# Fitting a minibinder to methylated-DNA–[protein]-cysteine S-methyltransferase

A surface built largely from leucine, alanine, proline and phenylalanine poses a chemical problem: it offers few polar side chains to steer a partner, so a binder must bury hydrocarbon without stranding polar groups. Such is this site on the DNA repair protein methylated-DNA–[protein]-cysteine S-methyltransferase. Every structure and binding outcome here is computed, and none is measured.

Target sequence: MPKPTPSLNKLRQSAPICLSNFALTVLAKTALIPAGRVTTYGELAAAAGRAGAARAVGNILHKNPFAPAVPCHRVVGAGGRVGGFATGARRKRLLLRREGVHCRADWVDLDRYGYRFNALTR

Starting minibinder: MLSKKQKLKILEALFKLLEKSTEPKSQIEALEFISKYLVEDEEQKEQFQFVIEAFKIVDNEELKEDLRIIVKQLIKQAIKELKEEIEKEEENQ

Computed backbone of the complex, before any changes:
């Protein structure tokens, strides 16, 4: 039995985040991360035009209304830490493992699996 | 009415059309059709509806391109899930 889906009222409650320029850019950048790769909240914030906004990125991805198509599980903490802002670190590790990303305890090897966005020249 | 294989063919055709078209009206029309006729999952229907509403509000090309990226991923995910359902049914036969 699938979980009850968010209603339009729930989407409206999160609309200011999802309608902001920054939130849409974060979600679009996240959608570009291919399976088998990860990025950090900080790097995603910089790619979306607001270096230093890692916490704001975490809040946006926590409320991601497009999972799993927009793959927020591919965004990890500084140094490759899987925990941090996300609840459900076990589920996140499972999803990453299914995509070929090896997790050592709570960490992903960013040298091996890191995804680099293009320069911020948009 | 439509079989899962028929839905898949239409969904793949719409994905290809949307790769060629960047016009928001065309995106909205395709998303409305997908939401109403091609997906059964209520969460997916709401995702398509959310993007439809976002297209009505977005006022510049950079954000429209962000929405197009999200649209493509929503359709790709729907295609993936439908293919998995078809394969699962064929394995059980």
């Amino acid at each position: 039995m699938p979980k009850p889906t968010p209603s339009l009222n729930k989407l409206r409650q999160s609309a200011p985040i999802c309608l902001s320029n920054f939130a849409l850019t974060v979600l679009a950048k996240t959608a570009l991360i291919p399976a088998g790769r990860v990025t950090t909240y900080g790097e995603l914030a910089a790619a979306a035009g607001r270096a230093g906004a890692a916490r704001a990125v975490g809040n946006i991805l926590h409320k991601n209304p497009f999972a799993p198509a927009v793959p927020c599980h591919r965004v990890v903490g500084a140094g490759g830490r899987v925990g941090g802002f996300a609840t459900g670190a076990r589920r996140k590790r499972l999803l990453l493992r299914r995509e070929g990303v090896h997790c050592r305890a709570d960490w992903v090897d960013l040298d091996r699996y890191g995804y680099r966005f293009n320069a911020l020249t948009r | 009415m439509l079989s899962k294989k028929q839905k898949l063919k239409i969904l793949e055709a719409l994905f290809k059309l949307l790769e060629k078209s960047t016009e928001p009206k065309s995106q909205i029309e395709a998303l409305e059709f997908i939401s109403k006729y091609l997906v059964e999952d209520e969460e997916q229907k709401e995702q398509f509806q959310f993007v439809i509403e976002a297209f009505k509000i977005v006022d510049n090309e950079e954000l429209k391109e962000d929405l197009r990226i999200i649209v493509k991923q929503l359709i790709k995910q729907a295609i993936k899930e439908l293919k998995e359902e078809i394969e699962k049914e064929e394995e059980n036969q």

The binder's helix 3 lies against target loops carrying Leu19 and Phe66. Its helix 4 follows the target helix from Asn21 to Leu32 and also reaches the Phe66 loop. The starting design is the initial running best.

## Round 1: E42D and Q47N

With E42D and Q47N, the binder is predicted to hold the target far more loosely. Binder Gln47 hydrogen-bonds to the backbone of target Pro65 and Ala67; the shorter asparagine keeps only the contact with target Phe66. Binder Gln77 also loses target Pro68. Position 42 makes no lasting contact either way, but the pairing leaves the cause open, and both are discarded.

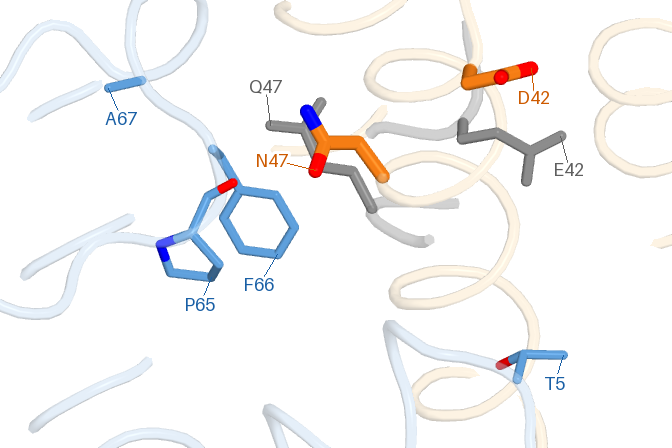
Q47N and E42D near target Pro65, Phe66 and Ala67, with old side chains gray, new ones orange and target residues blue. Only one of the repeated predictions is pictured each time, with dashes for its possible hydrogen bonds; the discussion ignores those that don't recur across predictions.

## Round 2: D66W

The D66W variant is expected to bind less strongly than the running best. Binder Asp66 touches target Leu24 and Ala28 and hydrogen-bonds to Thr25. Tryptophan lies across Thr25, Ala28 and Lys29 without that bond. Its larger surface apparently cannot make up for the aspartate, which stays.

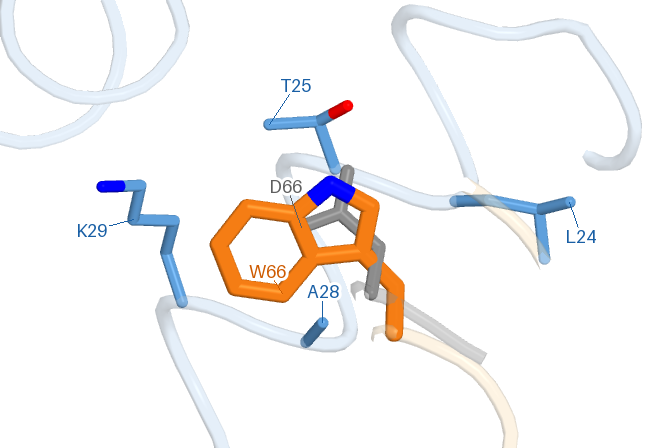
D66W beside target Leu24, Thr25, Ala28 and Lys29.

## Round 3: I70L

Modelling I70L suggests much poorer binding. Binder Ile70 sits among target Leu27, Phe66 and Val70. Leucine, the same size but branched one carbon farther out, loses Val70, and the binder settles differently. I infer that shape matters here beyond hydrophobicity. Isoleucine stays.

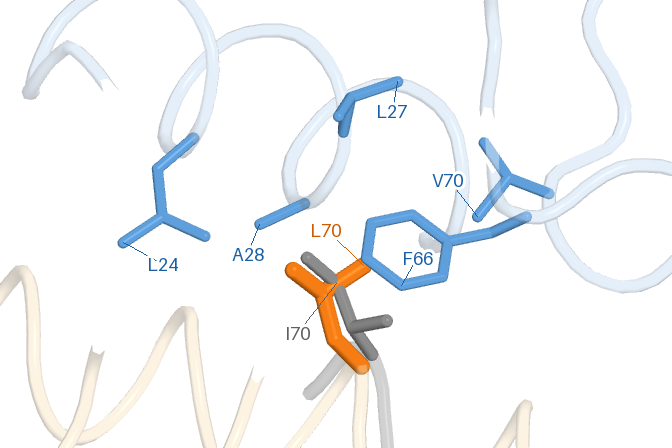
I70L among target Leu27, Phe66 and Val70.

## Round 4: E46D and E62D

The interface after E46D and E62D is predicted to be far less stable. Neither binder glutamate has a persistent target contact. Once shortened, residue 46 grazes target Ser7 and residue 62 still engages nothing. These contacts do not explain the loss, and the pair is dropped.

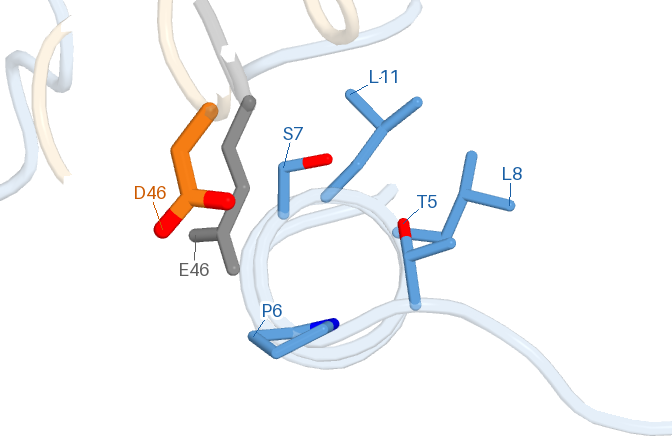
E46D near target Thr5, Ser7 and Leu8.

## Round 5: E42K and Q47K

E42K with Q47K gives a far looser predicted association. Lysines replace an acid with no regular target partner and the amide that bonds to the target's Pro65 and Ala67 backbone. The variant cannot be placed reliably, so its contacts are unknown, and neither lysine can be singled out. Both are dropped.

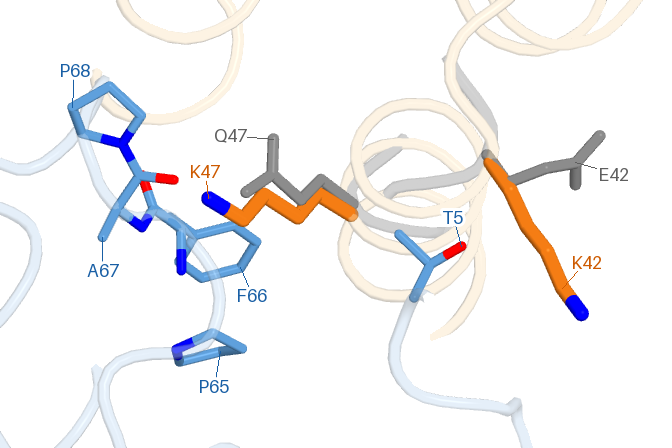
Q47K and E42K laid onto the earlier pose, near target Pro65, Phe66 and Ala67.

## Round 6: I57T

The I57T variant is computed to bind more strongly and becomes the running best. Binder Ile57, in helix 3, touches target Leu19; the smaller, more polar threonine gives that up. Elsewhere, binder Glu46 gains a hydrogen bond to target Thr5, and binder Asp66 nestles against target Thr25. The benefit may be indirect, through a small change in seating.

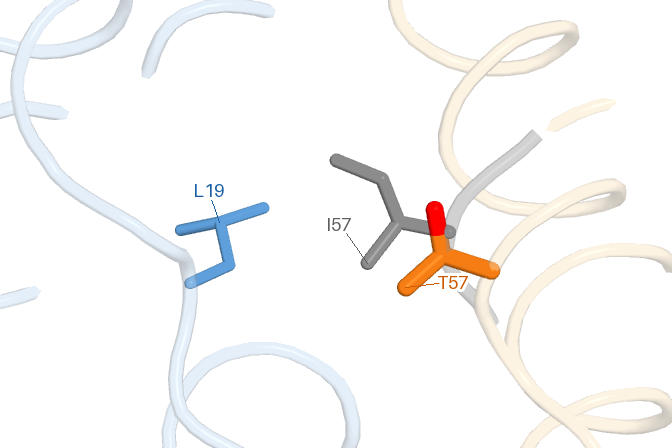
I57T beside target Leu19.

## Round 7: Q47W and F50S

Predictions for Q47W with F50S point to much poorer binding. Tryptophan trades binder Gln47's backbone hydrogen bonds for contact with target Ile17, Pro65 and Phe66. Serine, replacing the binder ring that covers target Leu19 and Phe66, only brushes Leu11. The binder moves, suggesting that bulk added at one position cannot replace bulk removed at the other. Neither is kept.

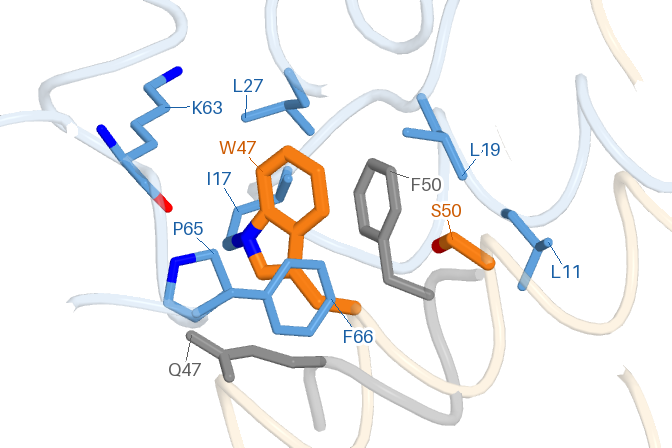
Q47W and F50S near target Ile17, Leu19, Pro65 and Phe66, with the old binder laid onto the new pose.

## Round 8: D66H and I70Y

After D66H and I70Y, the modelled interface is far less stable, with no dependable placement. Histidine removes the binder carboxylate that bonds to target Thr25 and now forms a salt bridge with target Arg122. Tyrosine may crowd the space that binder Ile70 occupies between target Leu27, Ala28 and Phe66. Either could contribute, and both are dropped.

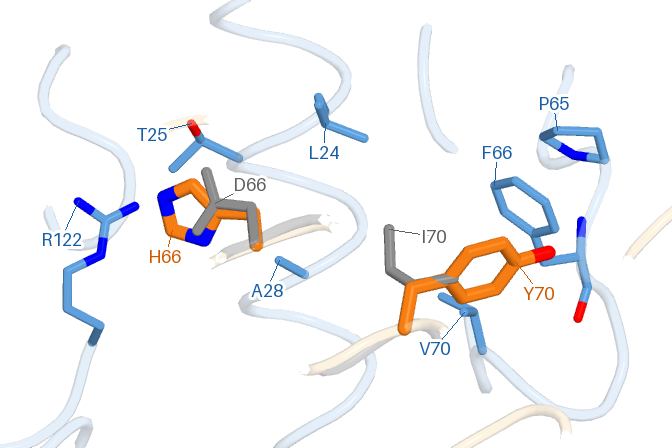
I70Y and D66H laid onto the earlier pose, near target Thr25, Ala28, Phe66 and Arg122.

## Round 9: Q47P

With Q47P, the binder is predicted to hold the target about as tightly as the running best. Proline keeps target Phe66 but loses both backbone hydrogen bonds, while binder Ile70 regains target Val70 and binder Glu46 releases target Thr5. Those bonds thus appear dispensable, so their loss alone is an inadequate account of round 1. With no gain, glutamine stays.

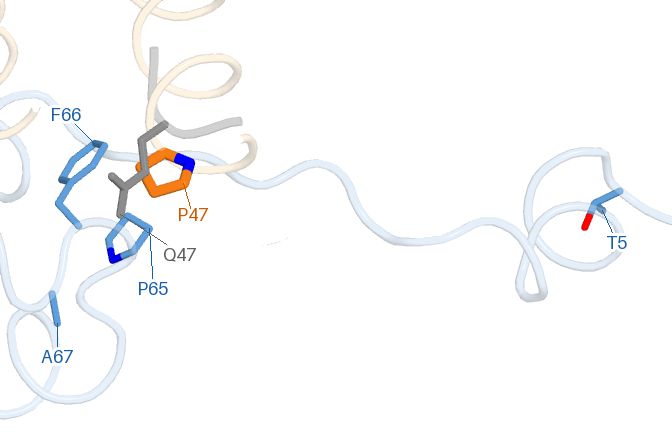
Q47P beside target Pro65, Phe66 and Ala67.

## Round 10: A54L and E91A

The variant with A54L and E91A is expected to bind more strongly and becomes the running best. Binder Ala54 makes no consistent contact, whereas leucine just reaches target Leu19 and Phe66. Binder Phe50 adds target Ile17 and Pro65, and binder Ile70 adds target Val70, although the bond to target Thr5 goes. Position 91 remains unengaged. A fuller hydrophobic cluster is a plausible explanation, but neither substitution is tested alone.

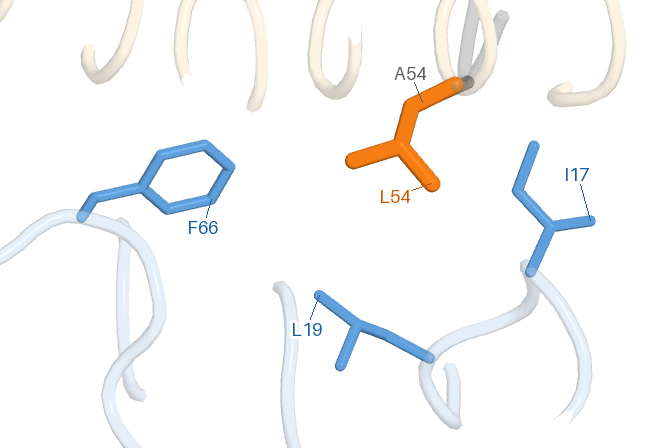
A54L near target Ile17, Leu19 and Phe66.

## Round 11: F50V and Q73V

Modelling F50V with Q73V suggests essentially unchanged binding. Valine at binder position 50 retains target Ile17 and Phe66 but gives up Leu19 and Pro65. At 73 it meets target Ala31 and Ala69, as glutamine does. Smaller hydrophobic side chains seem adequate, at least together, but are not carried forward.

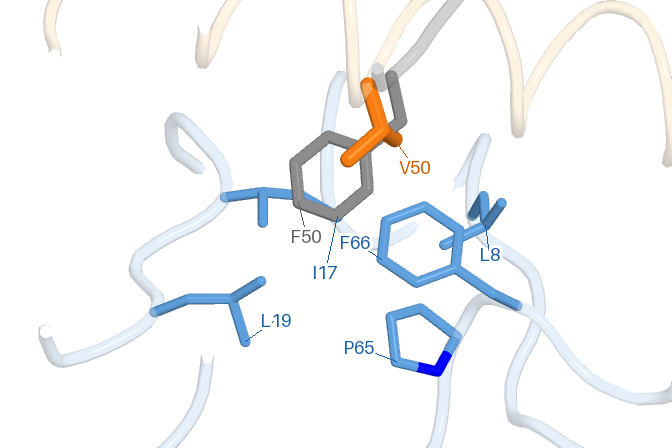
F50V near target Ile17, Leu19, Pro65 and Phe66.

## Round 12: E46V

The interface after E46V is predicted to be far less stable, and no trustworthy arrangement emerges. Binder Glu46 rests against target Leu8 in the running best. Valine is shorter, uncharged and less favorable in a helix, any of which might matter. Glutamate stays.

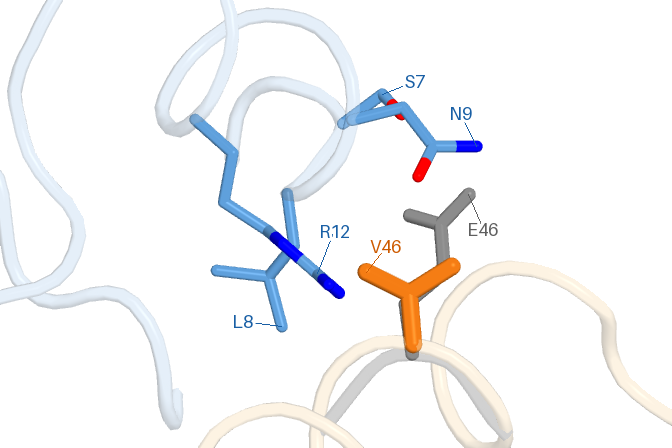
E46V laid onto the earlier pose, near target Leu8, Asn9 and Arg12.

## Round 13: F50W and I70E

F50W with I70E gives far looser predicted binding and no reliable model of the complex. Tryptophan enlarges the binder ring set among target Ile17, Leu19, Pro65 and Phe66. Glutamate would put a charge where binder Ile70 meets target Leu27, Ala28, Phe66 and Val70. Burying it is probably costly, though the tryptophan may share responsibility. Both are discarded.

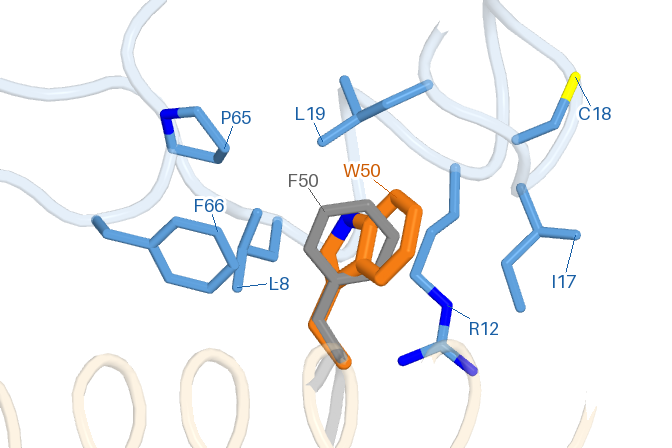
F50W laid onto the earlier pose, near target Ile17, Leu19, Pro65 and Phe66.

## Round 14: L63H

The L63H variant is computed to bind about as strongly as the running best. Histidine meets target Asn21 and Leu24 just as binder Leu63 does, and binder Asp66 picks up Leu24. This partly polar patch seems to accept either side chain. Leucine is retained.

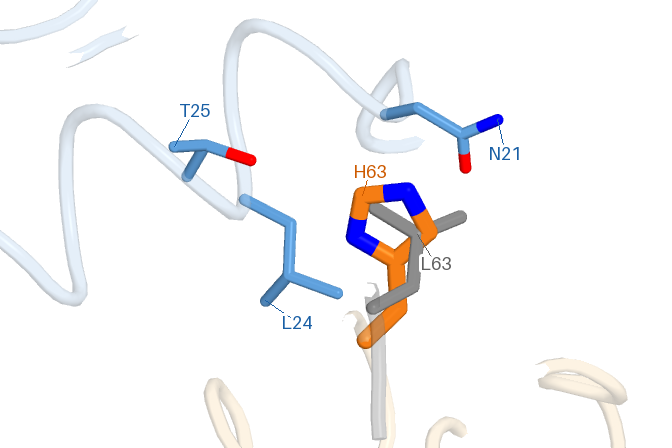
L63H beside target Asn21, Leu24 and Thr25.

## Round 15: V58A

Predictions for V58A indicate much poorer binding. Val58, in a binder loop, only skims target Leu24, and alanine loses even that. Binder Phe50, Leu63 and Ile70 also let go of target Ile17, Asn21 and Leu27, respectively, though binder Gln73 gains a bond to the target's Ala31 backbone. Valine may brace the two helices, and it stays.

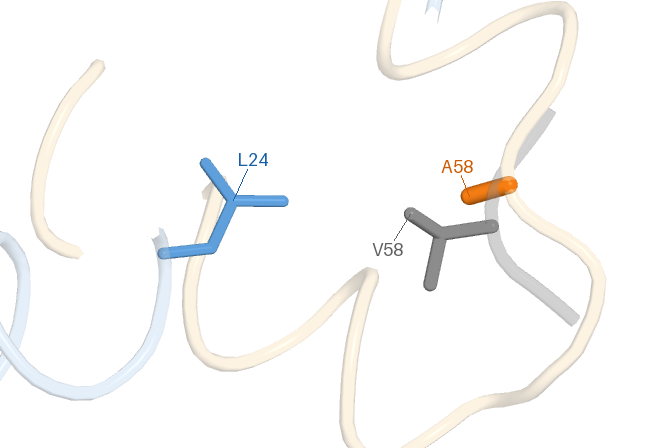
V58A near target Leu24.

## Round 16: I70V

After I70V, the modelled interface is far less stable, and the binder's position is uncertain. Valine keeps the branching of binder Ile70 but lacks one carbon, presumably underfilling the space between target Leu27, Ala28, Phe66 and Val70. Taken with I70L, this suggests that both length and branching count. Isoleucine stays.

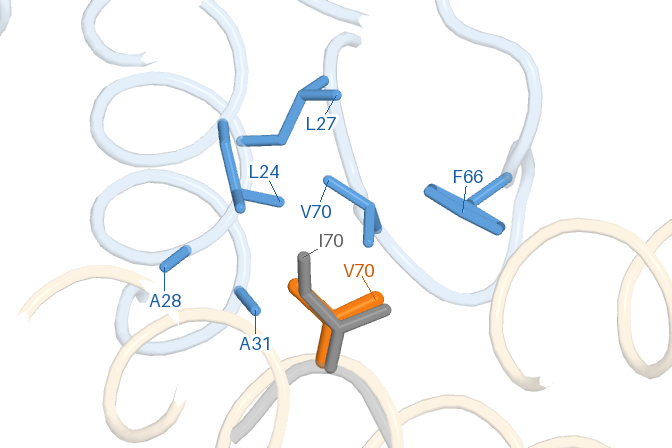
I70V laid onto the earlier pose, among target Leu27, Ala28, Phe66 and Val70.

## Round 17: Q47N and Q73R

With Q47N and Q73R, the binder is predicted to hold the target far more loosely. Asparagine again keeps target Phe66 without the backbone bonds. Arginine preserves binder Gln73's contacts with target Ala31 and Ala69 and bonds to the Ala69 backbone, but brings positive charge close to target Arg74. Repulsion may contribute, yet Q47N also features in round 1's large loss. Neither is kept.

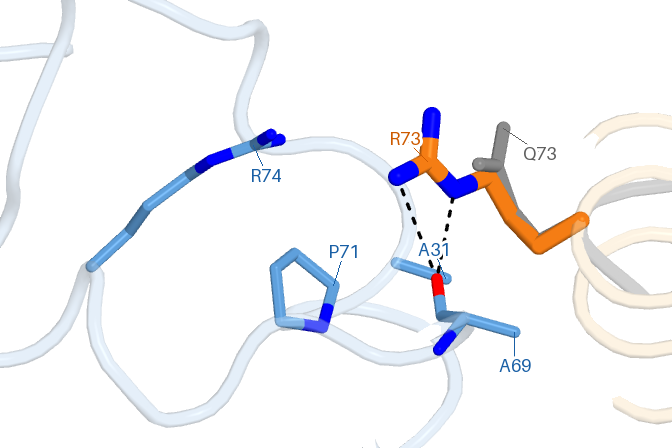
Q73R near target Ala31, Ala69 and Arg74.

## The resulting design

The best design overall comes from round 10 and carries A54L, I57T and E91A. It is predicted to bind far better than the start, with a confidently modelled interface.

Final sequence: MLSKKQKLKILEALFKLLEKSTEPKSQIEALEFISKYLVEDEEQKEQFQFVIELFKTVDNEELKEDLRIIVKQLIKQAIKELKEEIEKEEANQ

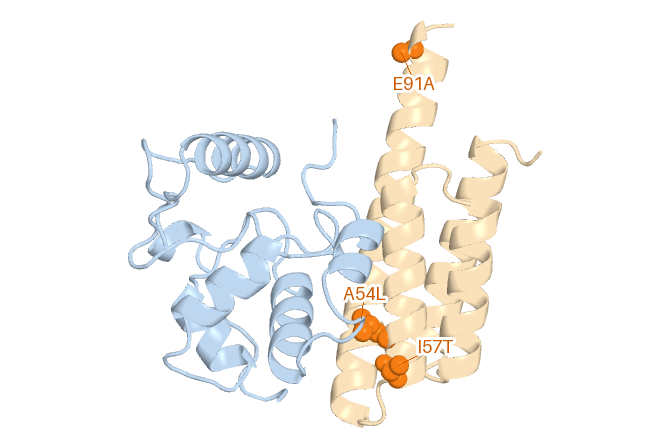
The final complex, with the target pale blue, the binder pale orange and side chains that differ from the start as orange spheres.

## What this target wants

The predictions favor a closely fitted hydrophobic center around target Phe66, supplied by binder Gln47, Phe50, Val51, Ile70 and Leu74. Binder position 70 wants isoleucine specifically, as even leucine and valine fare badly. Position 50 seems to need a hydrophobe, though not necessarily a ring. Binder Leu67, Ile69 and Gln77 extend the interface over target Leu24, Ala28, Leu32, Pro68 and Ala69.

Around that center, the models favor binder Asp66 facing target Thr25, along with Glu46 and Val58, which matter more than their sparse contacts suggest. Threonine is preferred to isoleucine at 57, and leucine at 54 is favored in combination with Ala91. There is latitude for proline at 47, histidine at 63, and valines at 50 and 73 together.

They argue against reshaping binder Ile70, enlarging Asp66 to tryptophan, or shrinking Glu46 or Val58. Asparagine at 47, a buried charge at 70 and positive charge near target Arg74 also look best avoided, although that evidence comes only from paired substitutions.